Interviewer: The binder covers a patch of helices and loops on an HTH rpiR-type domain-containing protein from Lachnospiraceae.

The target sequence, possibly one domain of the protein, is: MLLEKLQEHKNFTAHEKDVAEYILSHLDQISELSAGELAKASYTSKATVVRLSQKLGLNGFQDLKITLTAEINQKSGSINCLQTSR

The starting design, a 65-residue minibinder, is: MKDYKEYKDAEDFAKDVVENGAIKEVLAEGLGNEETAAELAKDMDEEEAFEAAKDEYDHWKEEDS

Predicted structure:
């Protein structure tokens, strides 16, 4: 789960943790943010945002936003088609 | 051209990167992807490039520790 990875901070540098914490604090706004806006808000750089996305196994910030938004909607709306697995 | 270790701190590195117009090359090394680095650098002004270079310095320093 992407949310769990953001909370774990596994192998994150200090700047990457800052980006992750901002995302977790502003989940309802993340779909509306650009990589540049996120970087400015978390006092980091666009490169840090991209690097965090790569560490999560994602294909850039756009992929991160899509995946995270889907997880938030799933958690909020509870989609019965999805199985909980480890 | 220069290794980040040859600079005194992140600001010294970032100043030199911006003065030489080298942010694209710095990002390419840091991210391991020249196309991504070029895309990011294309939209950066000098202030953004300065901040990005400082972040790259800090990331490299933490990765080497």

What does that surface offer?

Designer: It mixes polar side chains (Thr13, His15, Thr44, Ser45, Thr48), positive ones (Lys46, Arg51, Lys55) and the small nonpolar Ala47 and Val50. The binder's fourth helix supplies the hydrogen bonds and salt bridges, while its second and third contribute leucines. Every structure and binding effect discussed here is a computed prediction, not a measurement.

Interviewer: Each step edits the binder and is compared with the running best. What happens with His59Tyr?

Designer: Predicted affinity is about the same. In helix 4, histidine hydrogen-bonds to the target's Thr13, Thr48 and Arg51 and also touches His15. Tyrosine only rests against Arg51, which suggests those bonds are dispensable here. The starting design remains the running best.

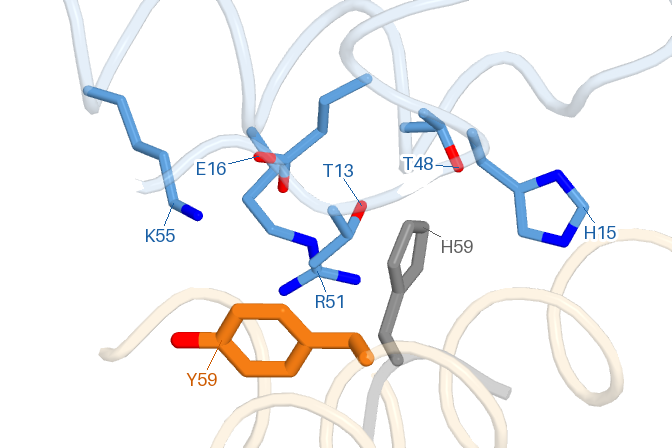
His59Tyr, with the old side chain gray, the new one orange and target residues, including Thr13, Thr48 and Arg51, blue. Here and below, any dashes link polar atoms that lie close in one sampled model; the text goes by what most predictions agree on, which may be fewer bonds.

Interviewer: And Ala52Ser, in the same helix?

Designer: It leaves predicted affinity essentially unchanged. Both residues just graze the target's Ser45, and the added hydroxyl finds no partner there. Alanine stays.

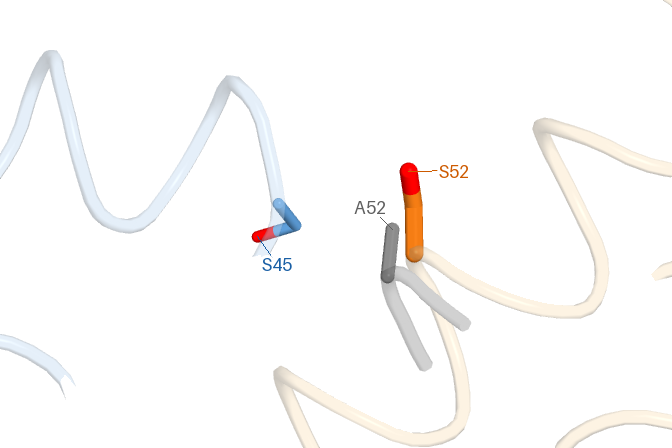
Ala52Ser beside the target's Ser45.

Interviewer: What about Leu31Tyr, in helix 2?

Designer: Predicted affinity is far lower. Leucine lies against the target's Arg51, whose long side chain offers a partly hydrocarbon surface. With tyrosine, the binder has no reliable placement, so I can only infer that the rigid ring fits poorly.

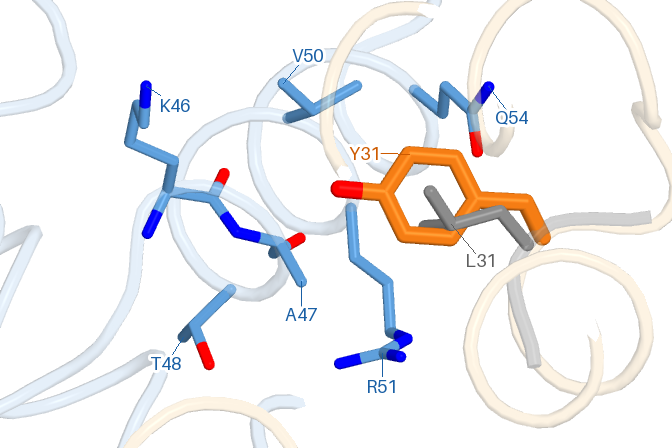
Leu31Tyr with the target's Ala47, Val50, Arg51 and Gln54.

Interviewer: How does Leu40Tyr fare, in helix 3?

Designer: It gives lower predicted affinity. Leucine nestles against the target's Lys46, Ala47 and Val50, a largely nonpolar spot. The tyrosine version has no dependable docking arrangement, perhaps because the ring is too bulky.

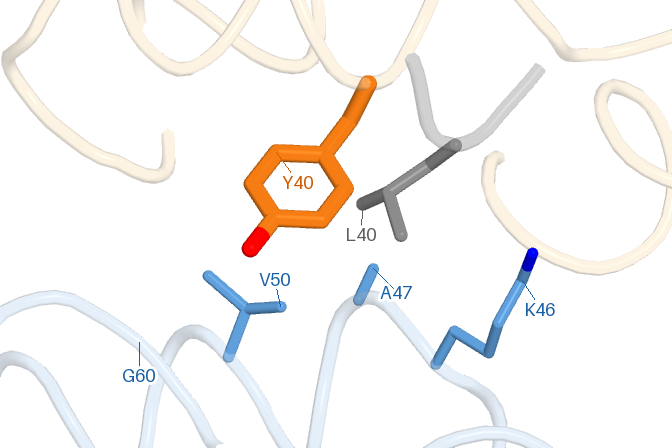
Leu40Tyr with the target's Lys46, Ala47 and Val50.

Interviewer: And Leu31Ala?

Designer: Predicted affinity is lower, and the binder's position becomes uncertain. A methyl group probably cannot replace leucine's contact with the target's Arg51. With both a larger and a smaller residue losing, this position seems to need a particular fit.

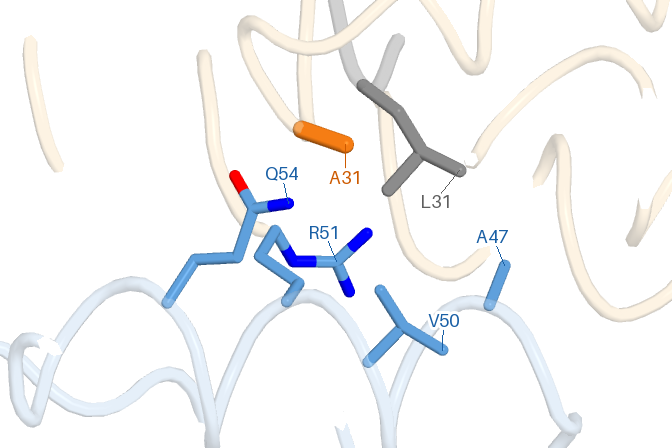
Leu31Ala near the target's Val50, Arg51 and Gln54.

Interviewer: What does Leu27Ala do, one turn earlier?

Designer: Here too, predicted affinity is lower, with no settled binding arrangement. Leucine only brushes the target's Ala47, which hardly explains the loss. It may also support the binder's own fold.

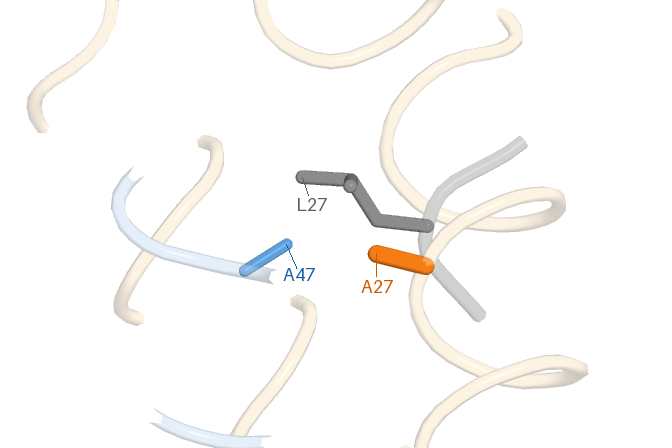
Leu27Ala beside the target's Ala47.

Interviewer: How about His59Gln?

Designer: There is no real change in predicted affinity. Glutamine touches the target's Thr13 and Arg51 and keeps the hydrogen bond to Arg51, but loses those to the threonines. The position appears tolerant, and histidine stays.

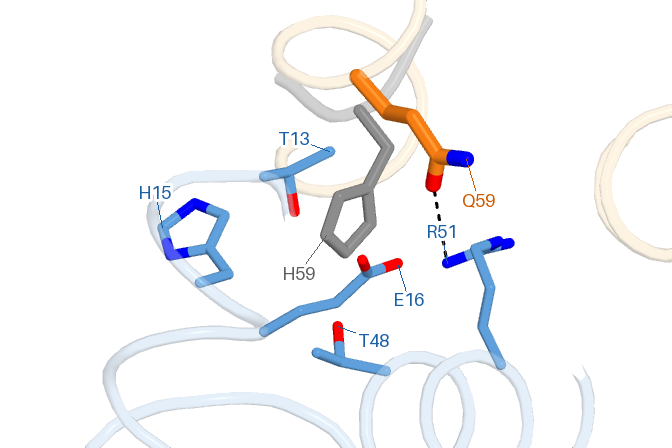
His59Gln among the target's Thr13, His15, Thr48 and Arg51.

Interviewer: And Leu40Val?

Designer: Predicted affinity holds about level. Valine no longer reaches the target's Val50 but still covers Lys46 and Ala47. A compact aliphatic side chain seems sufficient, though the edit is not kept.

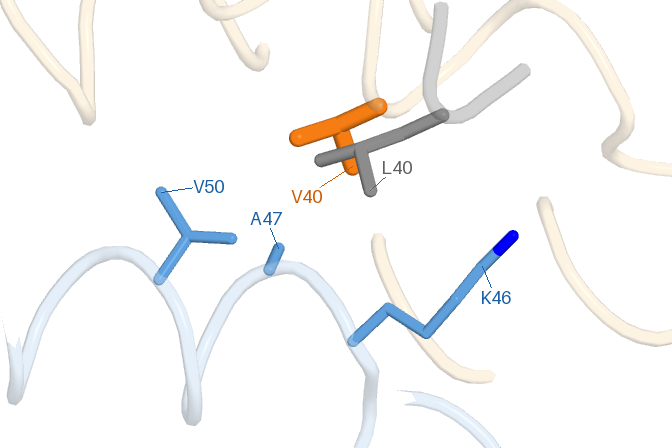
Leu40Val with the target's Lys46, Ala47 and Val50.

Interviewer: What comes of Glu63Phe, near the end of helix 4?

Designer: Much the same predicted affinity. Glutamate's salt bridge to the target's Lys55 gives way to a ring resting on Asn11 and Thr13. The new packing may offset the lost charge pair. Glutamate stays.

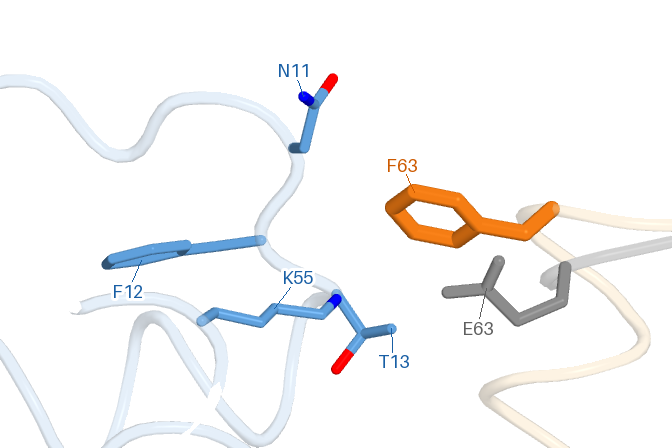
Glu63Phe with the target's Asn11, Thr13 and Lys55.

Interviewer: And Glu48Trp, earlier in that helix?

Designer: Predicted affinity is lower. Glutamate makes only glancing contact with the target's Lys46, and the tryptophan version cannot be placed with confidence. Replacing a negative charge near a lysine with a large ring could cost both attraction and fit.

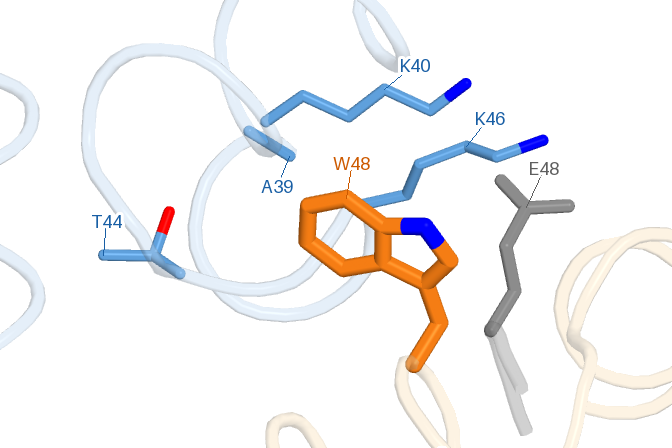
Glu48Trp near the target's Thr44 and Lys46.

Interviewer: What about Leu40Asn?

Designer: The predicted affinity is lower, and no clear docking emerges. Asparagine is close to leucine in size, so its polarity is the likelier problem against the target's Ala47 and Val50.

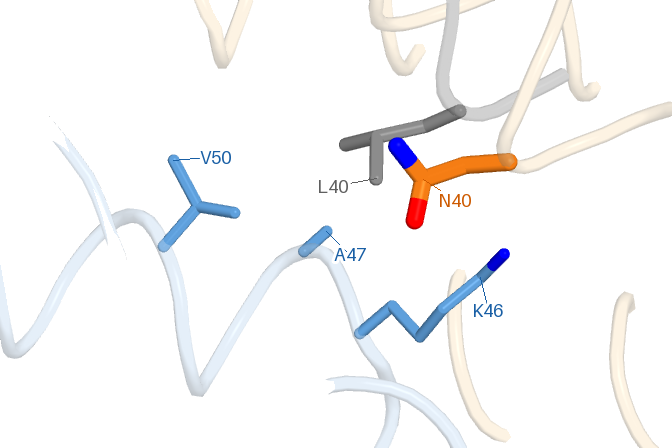
Leu40Asn with the target's Lys46, Ala47 and Val50.

Interviewer: And Leu31Trp?

Designer: That gives lower predicted affinity, again without a trustworthy placement. Tryptophan offers ample hydrophobic surface, so leucine's advantage against the target's Arg51 probably involves shape as well. The running best is still the starting design.

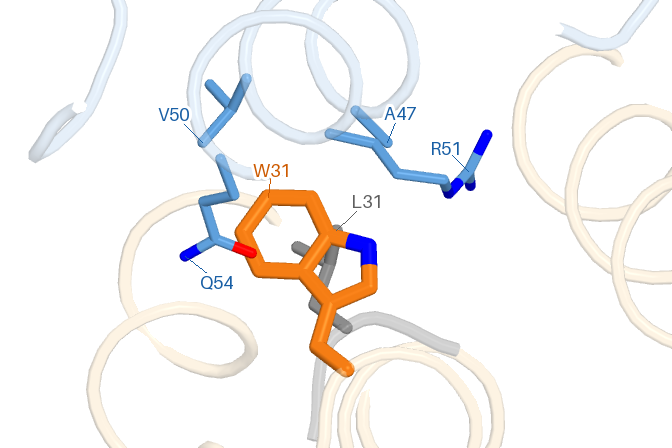
Leu31Trp near the target's Ala47, Val50, Arg51 and Gln54.

Interviewer: What happens with Asp55Gln, in helix 4?

Designer: Predicted affinity is higher, and this becomes the running best. Both residues sit against the target's His15, Thr44 and Ser45, hydrogen-bonding to Ser45, its backbone and Thr48. The unchanged partners don't explain the gain. A longer, neutral amide may reach them more comfortably, or cost less to remove from water than a carboxylate.

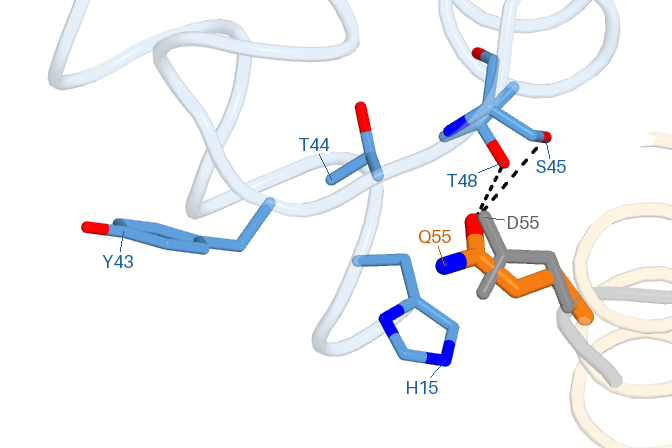
Asp55Gln with the target's His15, Thr44, Ser45 and Thr48.

Interviewer: On that design, what does Ile23Val do?

Designer: Predicted affinity barely moves. Neither residue at this helix 2 position keeps contact with the target, and losing one carbon seems to matter little. Isoleucine stays.

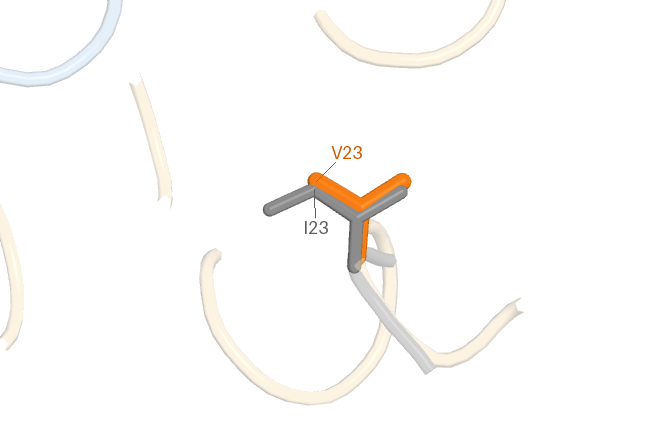
Ile23Val, with no target residue close enough to show.

Interviewer: And His59Tyr, now alongside the binder's Gln55?

Designer: Predicted affinity is again about the same. In this design histidine only leans on the target's Arg51. Tyrosine adds contact with Thr13, while the binder's Glu63 loses its salt bridge to the target's Lys55. Those changes may cancel, and histidine stays.

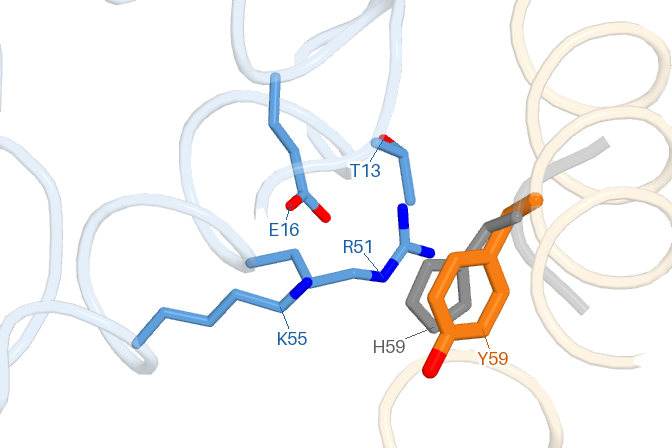
His59Tyr with the target's Thr13, Glu16, Arg51 and Lys55.

Interviewer: How does Leu40Asp fare?

Designer: Far lower predicted affinity results, with no reliable placement. Leucine here covers the target's Lys46, Ala47 and Val50, and its backbone hydrogen-bonds to Lys46. Aspartate might seem a partner for that lysine, but putting a charge against the nonpolar patch probably costs more than any pairing returns.

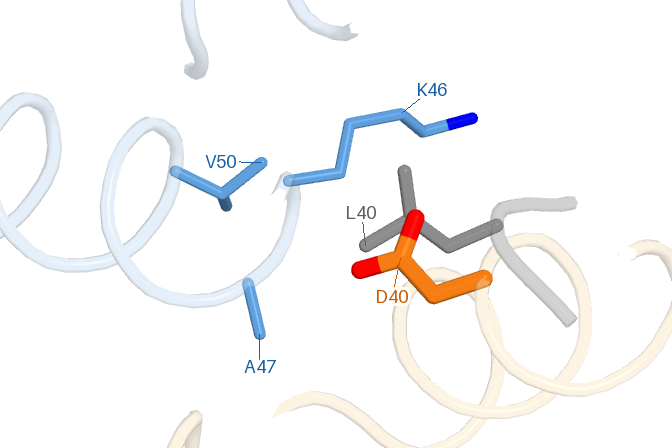
Leu40Asp with the target's Lys46, Ala47 and Val50.

Interviewer: And Leu31Tyr on this running best?

Designer: Predicted affinity is lower. Leucine now touches the target's Val50 and Arg51, with a backbone hydrogen bond to Gln54. Tyrosine does find a placement this time, against Ala47, Val50, Arg51 and Gln54. It bonds to Ala47's backbone but loses the bond to Gln54. The broader contact may come at the expense of fit, so leucine stays.

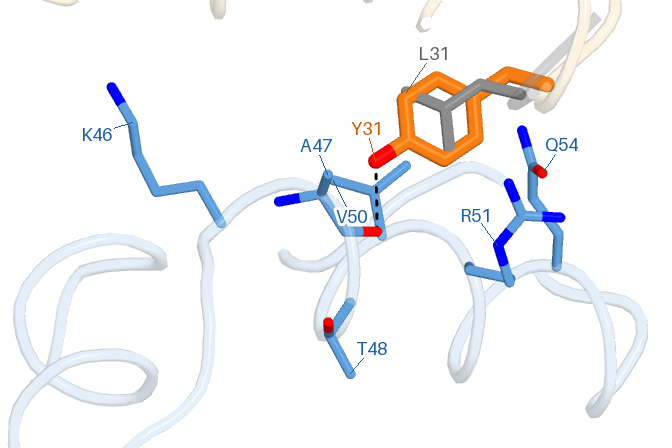
Leu31Tyr with the target's Ala47, Val50, Arg51 and Gln54.

Interviewer: What about Asp64Asn, at the tip of helix 4?

Designer: Predicted affinity is higher, so the edit joins Asp55Gln in the running best. Neither residue has a lasting target contact, leaving the gain unexplained at the interface. Removing a negative charge from this acidic end of the helix might steady it.

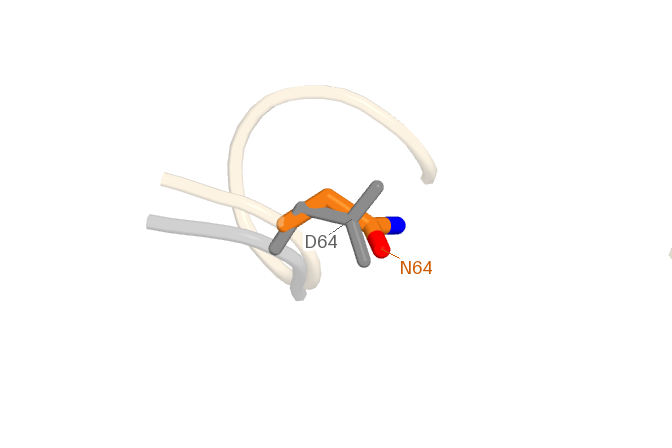
Asp64Asn, with no target residue close enough to show.

Interviewer: And Lys54Arg, also in helix 4?

Designer: Predicted affinity is far higher, and the edit is carried forward. Neither lysine nor arginine holds a contact with the target, but the interface shifts elsewhere. The binder's Glu63 gains contact with the target's Thr13 and a salt bridge to Arg51, though it also approaches the like-charged Glu16. The binder's Gln55 stops packing against the target's Ser45. Arginine may act indirectly by changing how the helix sits.

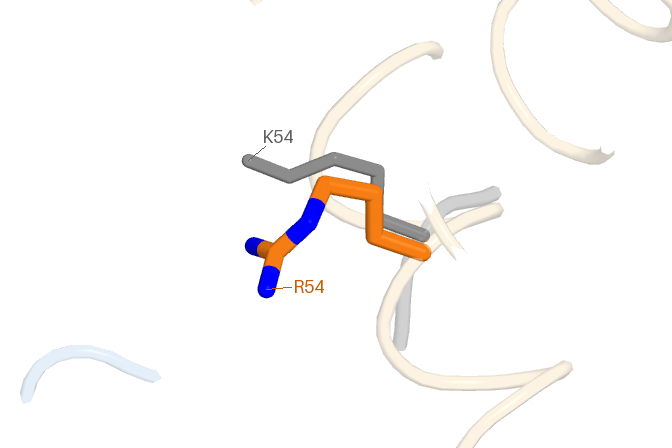
Lys54Arg, with no target residue close enough to show.

Interviewer: Which design is best overall?

Designer: The one carrying Lys54Arg/Asp55Gln/Asp64Asn. Its predicted affinity is far higher than the starting design's, and its interface is modelled with confidence.

Its sequence is: MKDYKEYKDAEDFAKDVVENGAIKEVLAEGLGNEETAAELAKDMDEEEAFEAARQEYDHWKEENS

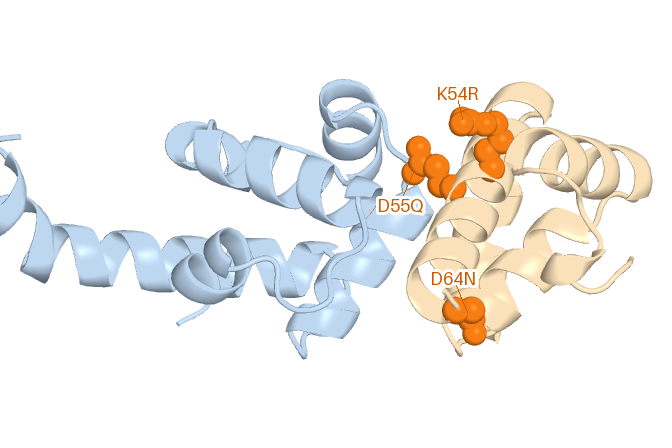
The final complex, with the target pale blue, the binder pale orange and the side chains of Lys54Arg/Asp55Gln/Asp64Asn as orange spheres.

Interviewer: So what does this target want from a binder?

Designer: The predictions favor aliphatic side chains against the target's Lys46, Ala47, Val50 and Arg51. That means leucine at binder positions 27 and 31, and leucine or valine at 40.

Along helix 4, they favor glutamine at binder position 55, hydrogen-bonding to the target's Ser45 and Thr48 and the backbones of Tyr43 and Ser45. The best design also pairs its Glu48 with the target's Lys46, its Glu56 with Arg51, and its Glu63 with Arg51 and Lys55. Its Asp58 bonds to the target's His15, and its Glu62 to the backbone of Ala14, though positions 56, 58 and 62 go untested. Binder positions 59 and 63 make many contacts yet tolerate substitution, at least in the earlier designs. Away from direct contact, the binder's Arg54 and Asn64 are favored.

The choices to avoid in the binder are alanine at 27 or 31, large aromatic rings at 31, 40 or 48, and polar side chains at 40, above all aspartate.